Interviewer: The target is a STAS/SEC14 domain-containing protein from Halobacteria, possibly just one domain of it: MSTRTTQTESVDGVPVECTAHDAFRVWDLRAWGGDVETLTAINEAWLDHHDEPGVVGTISVFPTDVIVDGELQSFISEGWNEAGEAAGLQYLAIVGSGLASRAVKQQMTVPDLTVEVFREVEPAVEWLDEQTA

The starting design is an 82-residue minibinder: SELTPPERYYPPALPRFHASVRRALEAREEARRSGSPEARREARRAKRRALFRGEMSLIGARPARRPAGEAREIRRLVALVE

Modelled complex:
């Protein structure tokens, strides 16, 4: 049993919480307002956290009050494909309701990446604990 | 304005990309000069950031949205960082 550590990064004035687990990180994007320049900066910060040995997975928590239309879905998936490929990401859990999360999952093309969609964070954590055990 | 509309798809700003290239080249030179593990790690991080922002700039620089010369310059700088 390990202690989970949460750190908050200020990205263009947006507080982004990152919670560390042994083999994965939880990125809480619920304060993100949908601005693509800020998301790009968030993805850059994400890359720095995936420089640690043994970190192979990510949980991304979608904001509930941002309309994620087709253009934004494409921007999100393209950025996550570039970052995930650069870091060699193996597991991605997308936490969110609605069609946007499934649409982003369908657009993920990182080699050997396993992607699943969840409505809540706790099941996603359980899933990643299982995959990385 | 204070917020970018969520329905708009925009490339990252070029000044931030140019700055990231500069930092990557500087970090590469420092790693070569010092040889320290920390300098080498910083060079890898700076390179990764510049490559990522370059790719995002190319995604947003589709021909309908940016002049072809801009995309060529982005590709040139990406190659320089690699």
């Amino acid at each position: 049993m390990s202690t989970r550590t949460t750190q908050t990064e200020s990205v263009d004035g947006v507080p982004v919480e990152c919670t560390a687990h042994d083999a994965f990180r939880v990125w809480d994007l619920r304060a993100w307002g949908g601005d693509v320049e800020t998301l790009t900066a968030i993805n850059e910060a994400w890359l720095d956290h995936h420089d640690e040995p043994g970190v192979v997975g990510t949980i991304s928590v979608f904001p509930t009050d941002v309309i994620v239309d087709g253009e934004l879905q494409s921007f999100i998936s393209e950025g996550w494909n570039e970052a995930g490929e650069a870091a060699g990401l193996q597991y991605l859990a997308i936490v969110g309701s609605g069609l946007a999360s499934r649409a982003v999952k369908q657009q993920m093309t990182v080699p050997d990446l396993t992607v699943e969609v969840f409505r809540e964070v706790e099941p996603a954590v359980e899933w990643l604990d299982e995959q990385t055990a | 304005s204070e917020l970018t509309p969520p329905e708009r798809y925009y490339p990252p700003a070029l000044p931030r990309f140019h700055a990231s290239v500069r930092r990557a080249l500087e970090a590469r030179e420092e790693a070569r000069r010092s040889g320290s593990p920390e300098a080498r790690r910083e060079a890898r991080r700076a390179k990764r950031r510049a490559l990522f922002r370059g790719e995002m700039s190319l995604i947003g620089a589709r021909p309908a949205r940016r002049p072809a010369g801009e995309a060529r310059e982005i590709r040139r700088l990406v190659a320089l960082v690699e």

What is the site like?

Designer: It is mostly helical and acidic. The target's Glu37, Glu44, Asp48, Glu78 and Glu82 lie among nonpolar residues such as Val36, Leu47 and Phe75. The structures and binding effects here are all computed, and however plausible, none is measured. The starting design, our first template, has no reliable placement on the target.

Interviewer: What happens with Arg53 to Glu and Met56 to Leu, in the binder's second helix?

Designer: Predicted binding is reduced. Neither version docks convincingly, so contacts cannot say why.

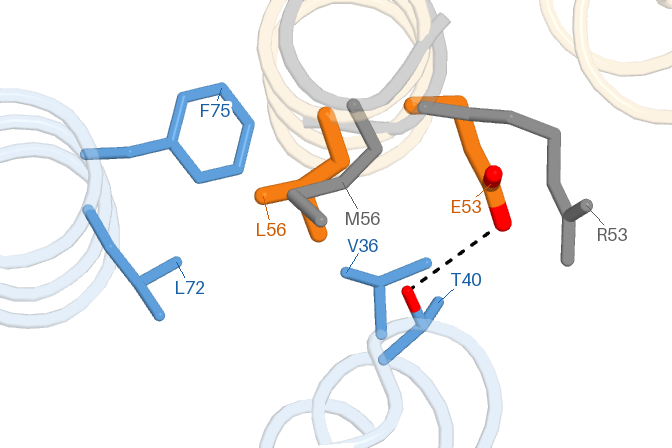
Arg53 to Glu and Met56 to Leu near target Thr40 and Phe75, with old side chains gray, new ones orange and target residues blue. Throughout, dashed lines are the polar contacts of just the one model drawn; the text counts only contacts that most of the models share.

Interviewer: And Glu7 to Tyr with Tyr9 to Trp, in the first helix?

Designer: The modelled interaction gets weaker. The added aromatic bulk leaves the placement unresolved.

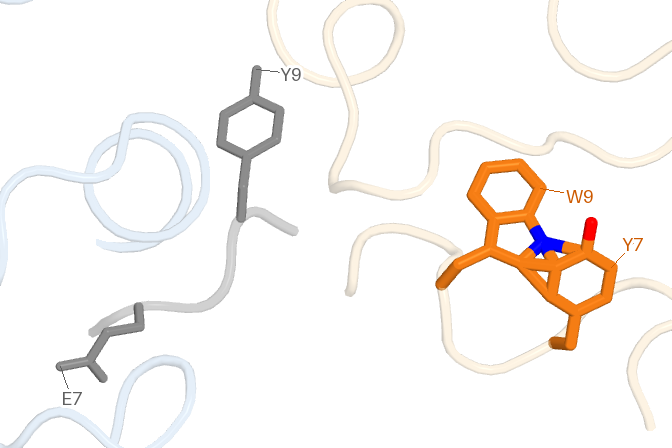
Glu7 to Tyr and Tyr9 to Trp, with no target residue close enough to draw.

Interviewer: What about Tyr9 to Glu, Ala13 to Leu, Arg48 to Lys and Arg53 to Lys?

Designer: This candidate is expected to be a weaker binder. Again there is no dependable interface to interpret, and the starting design remains the template.

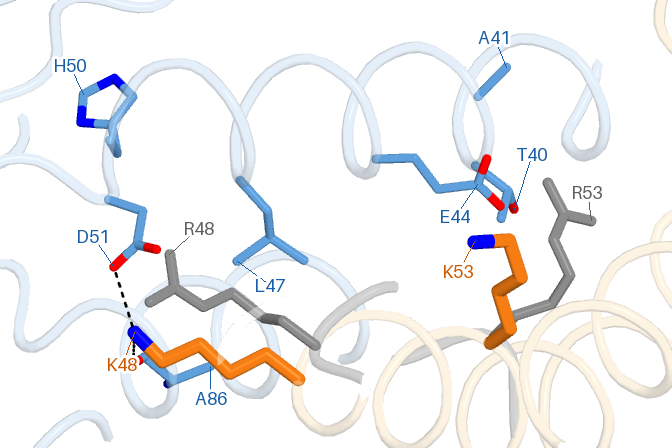
Arg48 to Lys and Arg53 to Lys near target Glu44, Leu47 and Asp51.

Interviewer: Next come Pro5 to Glu, Pro12 to Trp, Phe52 to Tyr and Pro63 to Arg.

Designer: Predicted binding is greatly improved, and a defined interface appears. Tyr52 hydrogen-bonds to target Asn43 and nestles among target Glu44, Leu47, Gly79, Glu82 and Ala83. Trp12 covers target Glu37 and Thr40, Arg63 forms a salt bridge with target Glu78, and Glu5 only grazes target Glu71. Removing three prolines may also steady the helices, though no single change can take the credit. This becomes the template.

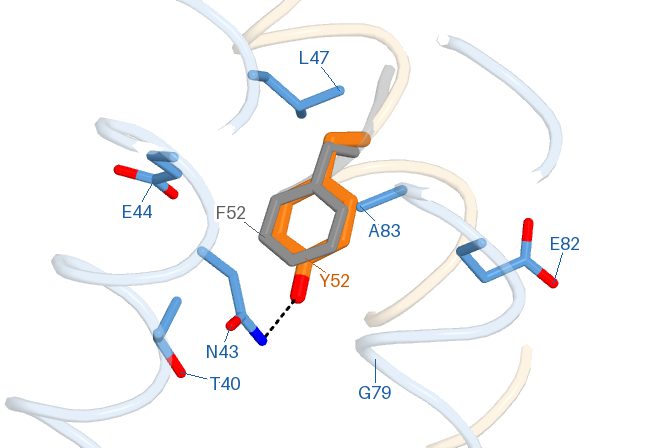
Phe52 to Tyr among target Asn43, Glu44, Leu47 and Ala83.

Interviewer: How about Leu3 to Ile, Arg45 to Tyr, Arg62 to Glu and Arg63 to Lys?

Designer: The modelled interaction gets much weaker, and the placement becomes uncertain. In the template, loop residue Leu3 touches target Val36 and Glu37, Arg45 pairs with target Asp48, and Arg62 and Arg63 pair with target Glu78. Losing positive charge against those acids probably contributes.

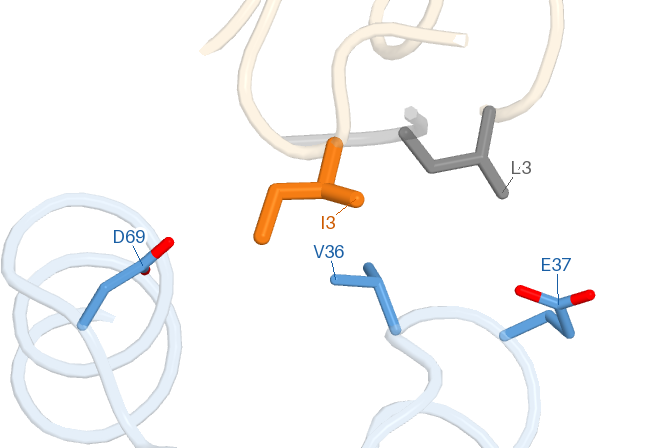
Leu3 to Ile beside target Val36 and Glu37.

Interviewer: What does Tyr9 to Phe do alone?

Designer: It is predicted to improve binding. The ring keeps its contacts with target Val36 and Phe75 and adds target Glu37 and Thr40. Without the hydroxyl, it may settle more easily into this partly nonpolar patch. Phe9 is carried forward.

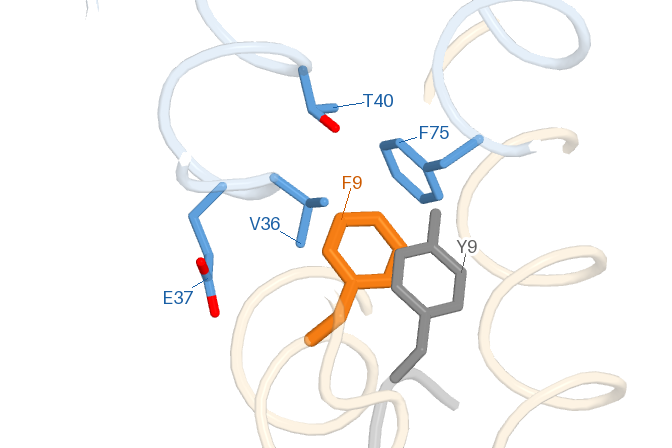
Tyr9 to Phe beside target Val36, Glu37, Thr40 and Phe75.

Interviewer: And Arg48 to Ala with Tyr52 to Phe?

Designer: Predicted binding is sharply reduced, with no trustworthy docking left. Alanine cannot replace Arg48's salt bridge to target Asp51, and phenylalanine lacks the hydroxyl for hydrogen bonding to target Asn43. Either loss could matter.

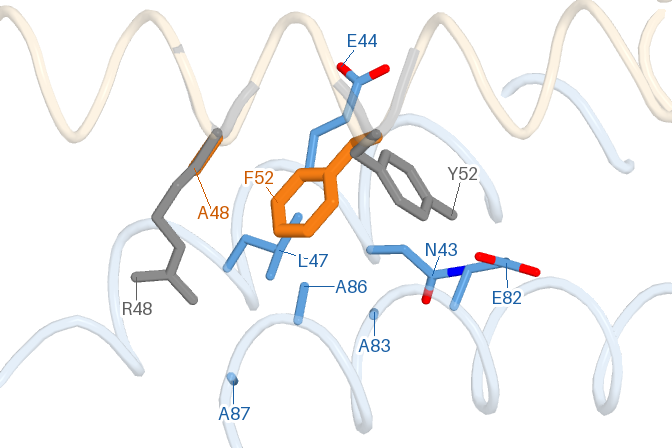
Arg48 to Ala and Tyr52 to Phe near target Asn43 and Leu47.

Interviewer: Take Leu3 to Gly, Thr4 to Val, Phe9 to Thr and Ile59 to Leu.

Designer: That is expected to be a far weaker binder, and its position is unclear. The changes remove Phe9's ring and the hydroxyl of Thr4, which hydrogen-bonds to target Glu71 in the template. They also alter Leu3 beside target Gly34 and Ile59 against target Glu78, so the blame cannot be assigned.

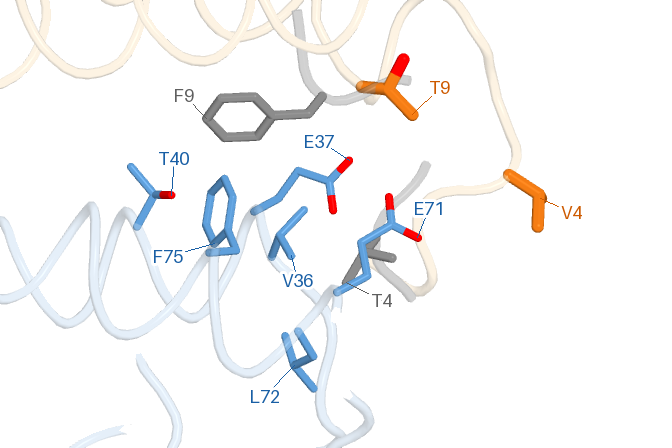
Phe9 to Thr and Thr4 to Val near target Val36, Glu71 and Phe75.

Interviewer: What about Arg16 to Gln and Glu55 to Asp?

Designer: Together they are predicted to impair binding severely. Neutral Gln16 loses the salt bridge to target Glu44, while Asp55 still holds a negative charge near target Glu82. An attraction goes and a repulsion stays, which new salt bridges elsewhere apparently cannot offset.

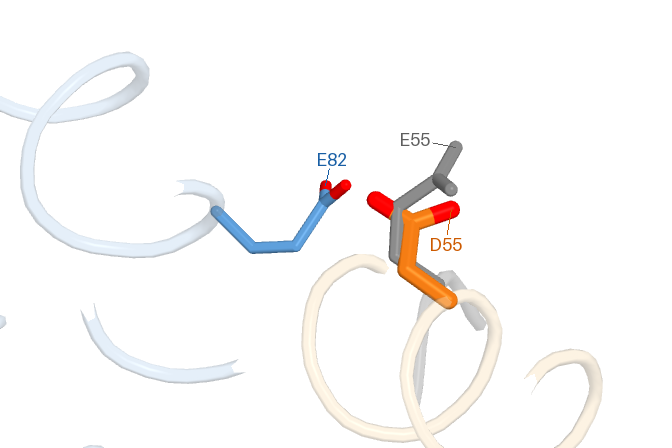
Glu55 to Asp beside target Glu82.

Interviewer: And Arg48 to Glu with Tyr52 to Ile?

Designer: The modelled interaction gets far weaker, and the binder has no settled position. Glu48 would probably repel target Asp51, the arginine's partner, while isoleucine offers neither tyrosine's broad ring nor its hydrogen bond to target Asn43.

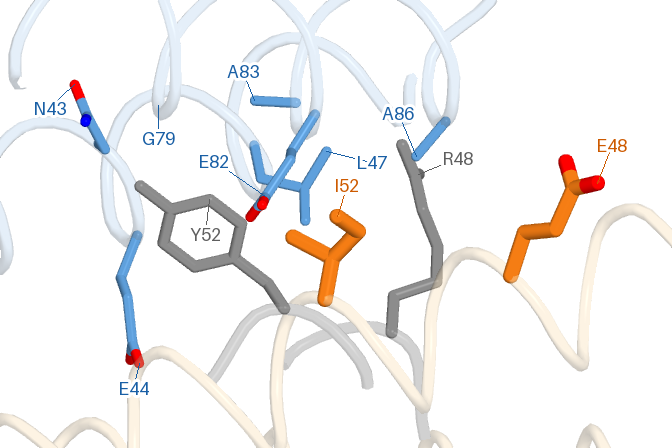
Arg48 to Glu and Tyr52 to Ile near target Asn43, Leu47 and Ala83.

Interviewer: How does Leu3 to Trp fare?

Designer: Predicted binding is greatly reduced. Tryptophan reaches target Val36, Glu71 and Phe75, but the backbone hydrogen bond to target Val36 disappears, as do Thr4's packing contacts with target Glu71 and Leu72. The bulky ring may displace the loop.

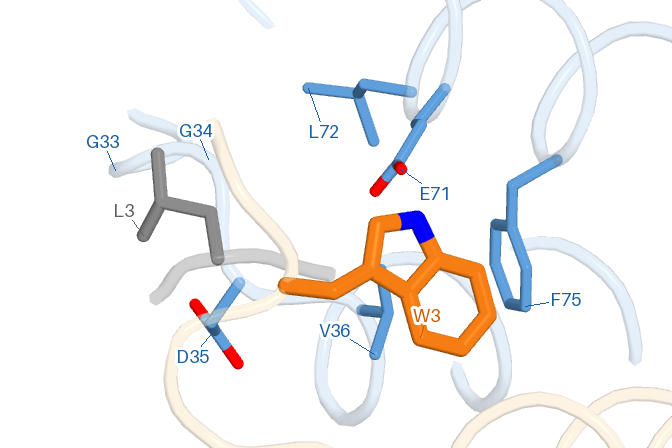
Leu3 to Trp near target Val36, Glu71 and Phe75.

Interviewer: Now Leu3 to Met, Pro6 to His, Phe9 to Tyr and Tyr52 to Arg.

Designer: We expect a much weaker binder, with no credible docking. Pro6 has no lasting contact to lose, but position 9 regains its less favored hydroxyl and position 52 loses its ring. Arginine may fit poorly against target Leu47 and Ala83, despite the nearby acids.

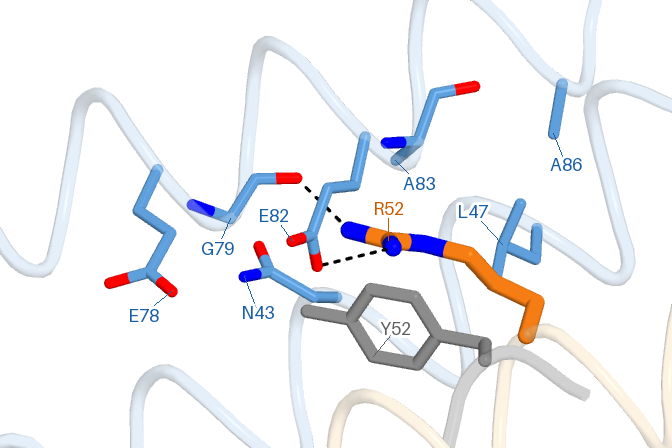
Tyr52 to Arg near target Asn43, Leu47, Glu82 and Ala83.

Interviewer: What about Pro11 to Asp in the first helix and Lys47 to Arg in the second?

Designer: The modelled interaction gets stronger. Neither position touches the target consistently before or after, and Leu3 and Thr4 lose some packing, so contacts don't explain it. An effect on the binder's own fold is possible. Both changes join the template.

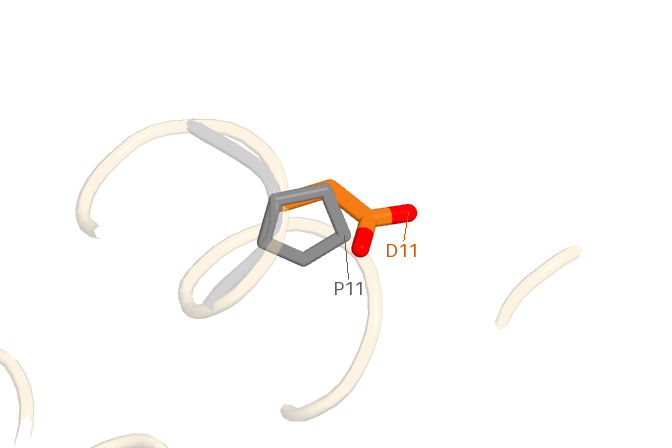
Pro11 to Asp, with no target residue close enough to draw.

Interviewer: And Trp12 to Phe, Tyr52 to Arg, Arg53 to Lys and Glu55 to Leu?

Designer: These are predicted to impair binding heavily, leaving the placement in doubt. Leu55 removes a like charge near target Glu82. However, the ring covering target Glu37 and Thr40 shrinks, Tyr52 is gone, and lysine replaces an arginine paired with target Glu44. Their separate effects are unknown.

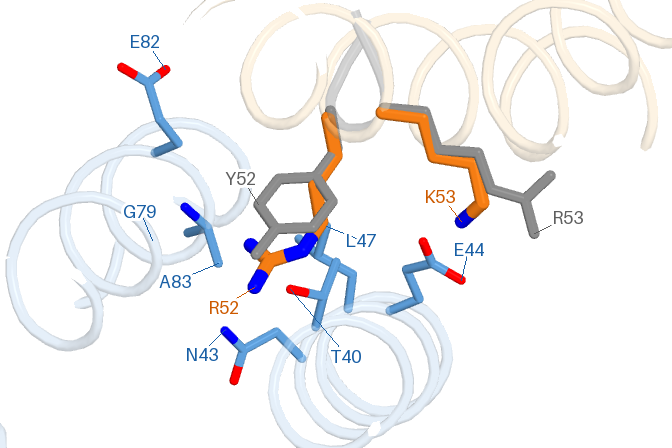
Tyr52 to Arg and Arg53 to Lys near target Asn43, Glu44 and Leu47.

Interviewer: What happens with Arg16 to Lys and Arg62 to Lys?

Designer: Predicted binding is much reduced. Both salt bridges go: Lys16 only brushes target Glu44, and Lys62 fails to hold target Glu78. The charge is the same, so arginine's longer reach and forked hydrogen-bonding group probably matter.

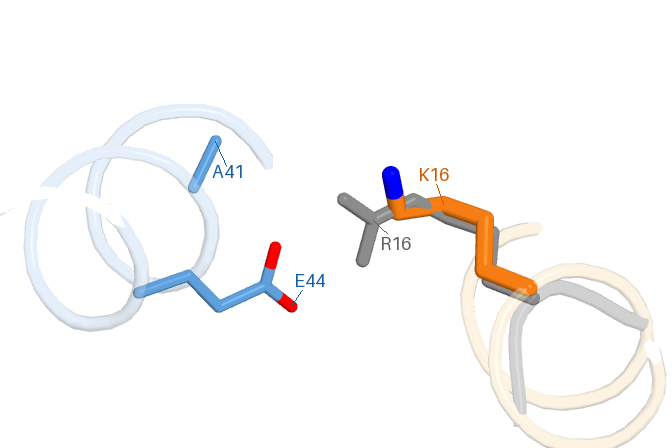
Arg16 to Lys near target Ala41 and Glu44.

Interviewer: How about Arg8 to Tyr and Arg62 to Asn?

Designer: This candidate is expected to be a far weaker binder. Tyr8 rests against target Glu37, which Arg8 only skims, but short, neutral Asn62 loses the bridge to target Glu78. The extra packing seems a poor exchange for two positive charges.

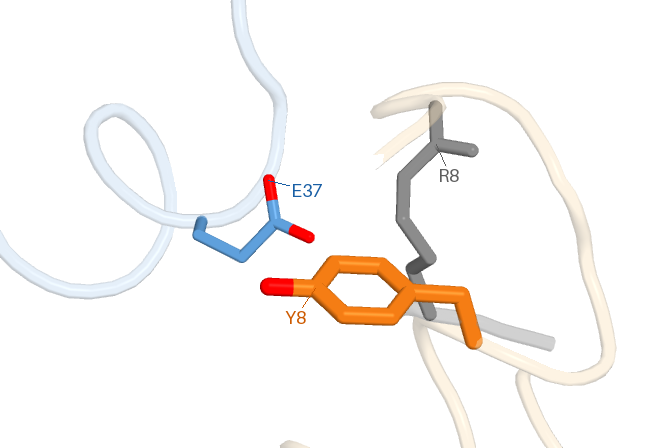
Arg8 to Tyr beside target Glu37.

Interviewer: And Arg45 to Met, Arg48 to Lys, Ile59 to Val and Arg62 to Glu?

Designer: The modelled interaction gets weaker. Met45 makes fuller contact with target Asp48 and Asp51, and Lys48 trades a hydrogen bond to target Leu47's backbone for a salt bridge with target Asp51. But smaller Val59 hardly reaches target Phe75 and Glu78, and Glu62 loses the bridge to the latter. Those losses presumably outweigh the gains, and the template stands.

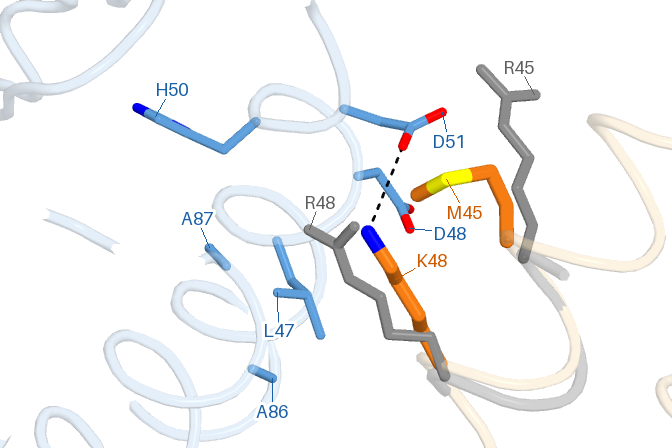
Arg45 to Met and Arg48 to Lys near target Leu47, Asp48 and Asp51.

Interviewer: Which design comes out best overall?

Designer: The one combining Pro5 to Glu, Tyr9 to Phe, Pro11 to Asp, Pro12 to Trp, Lys47 to Arg, Phe52 to Tyr and Pro63 to Arg. It has a confidently modelled interface and is expected to be a far stronger binder than the starting design: SELTEPERFYDWALPRFHASVRRALEAREEARRSGSPEARREARRARRRALYRGEMSLIGARRARRPAGEAREIRRLVALVE

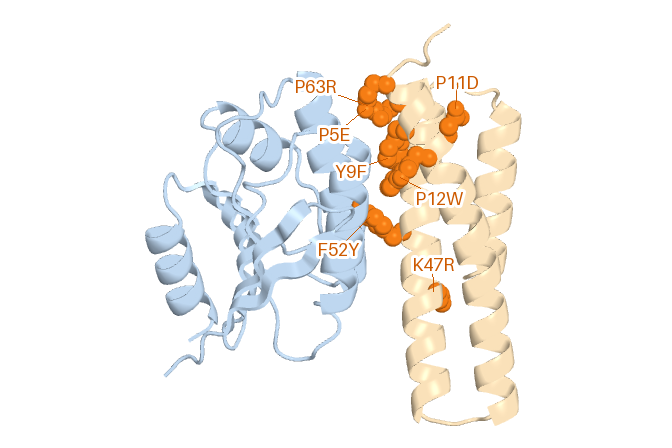
The final complex, with the target pale blue, the binder pale orange and side chains that differ from the start as orange spheres.

Interviewer: So what does this target want from a binder?

Designer: The predictions favor aromatic anchors flanked by arginines. The anchors are Phe9 against target Val36 and Phe75, Trp12 over target Glu37 and Thr40, and Tyr52 between target Leu47 and Ala83, hydrogen-bonded to target Asn43. Met56, Ile59 and Arg63 add packing around target Phe75. Among the arginines, Arg16 and Arg53 pair with target Glu44, Arg49 with target Asp48 and Arg62 with target Glu78, while Arg48 holds the backbone of target Leu47.

The predictions discourage tryptophan at binder position 3 and tyrosine at 9. They also argue against replacing Tyr52 or swapping the bridging arginines for neutral residues, acids or even lysine, although that evidence comes from changes made in combination.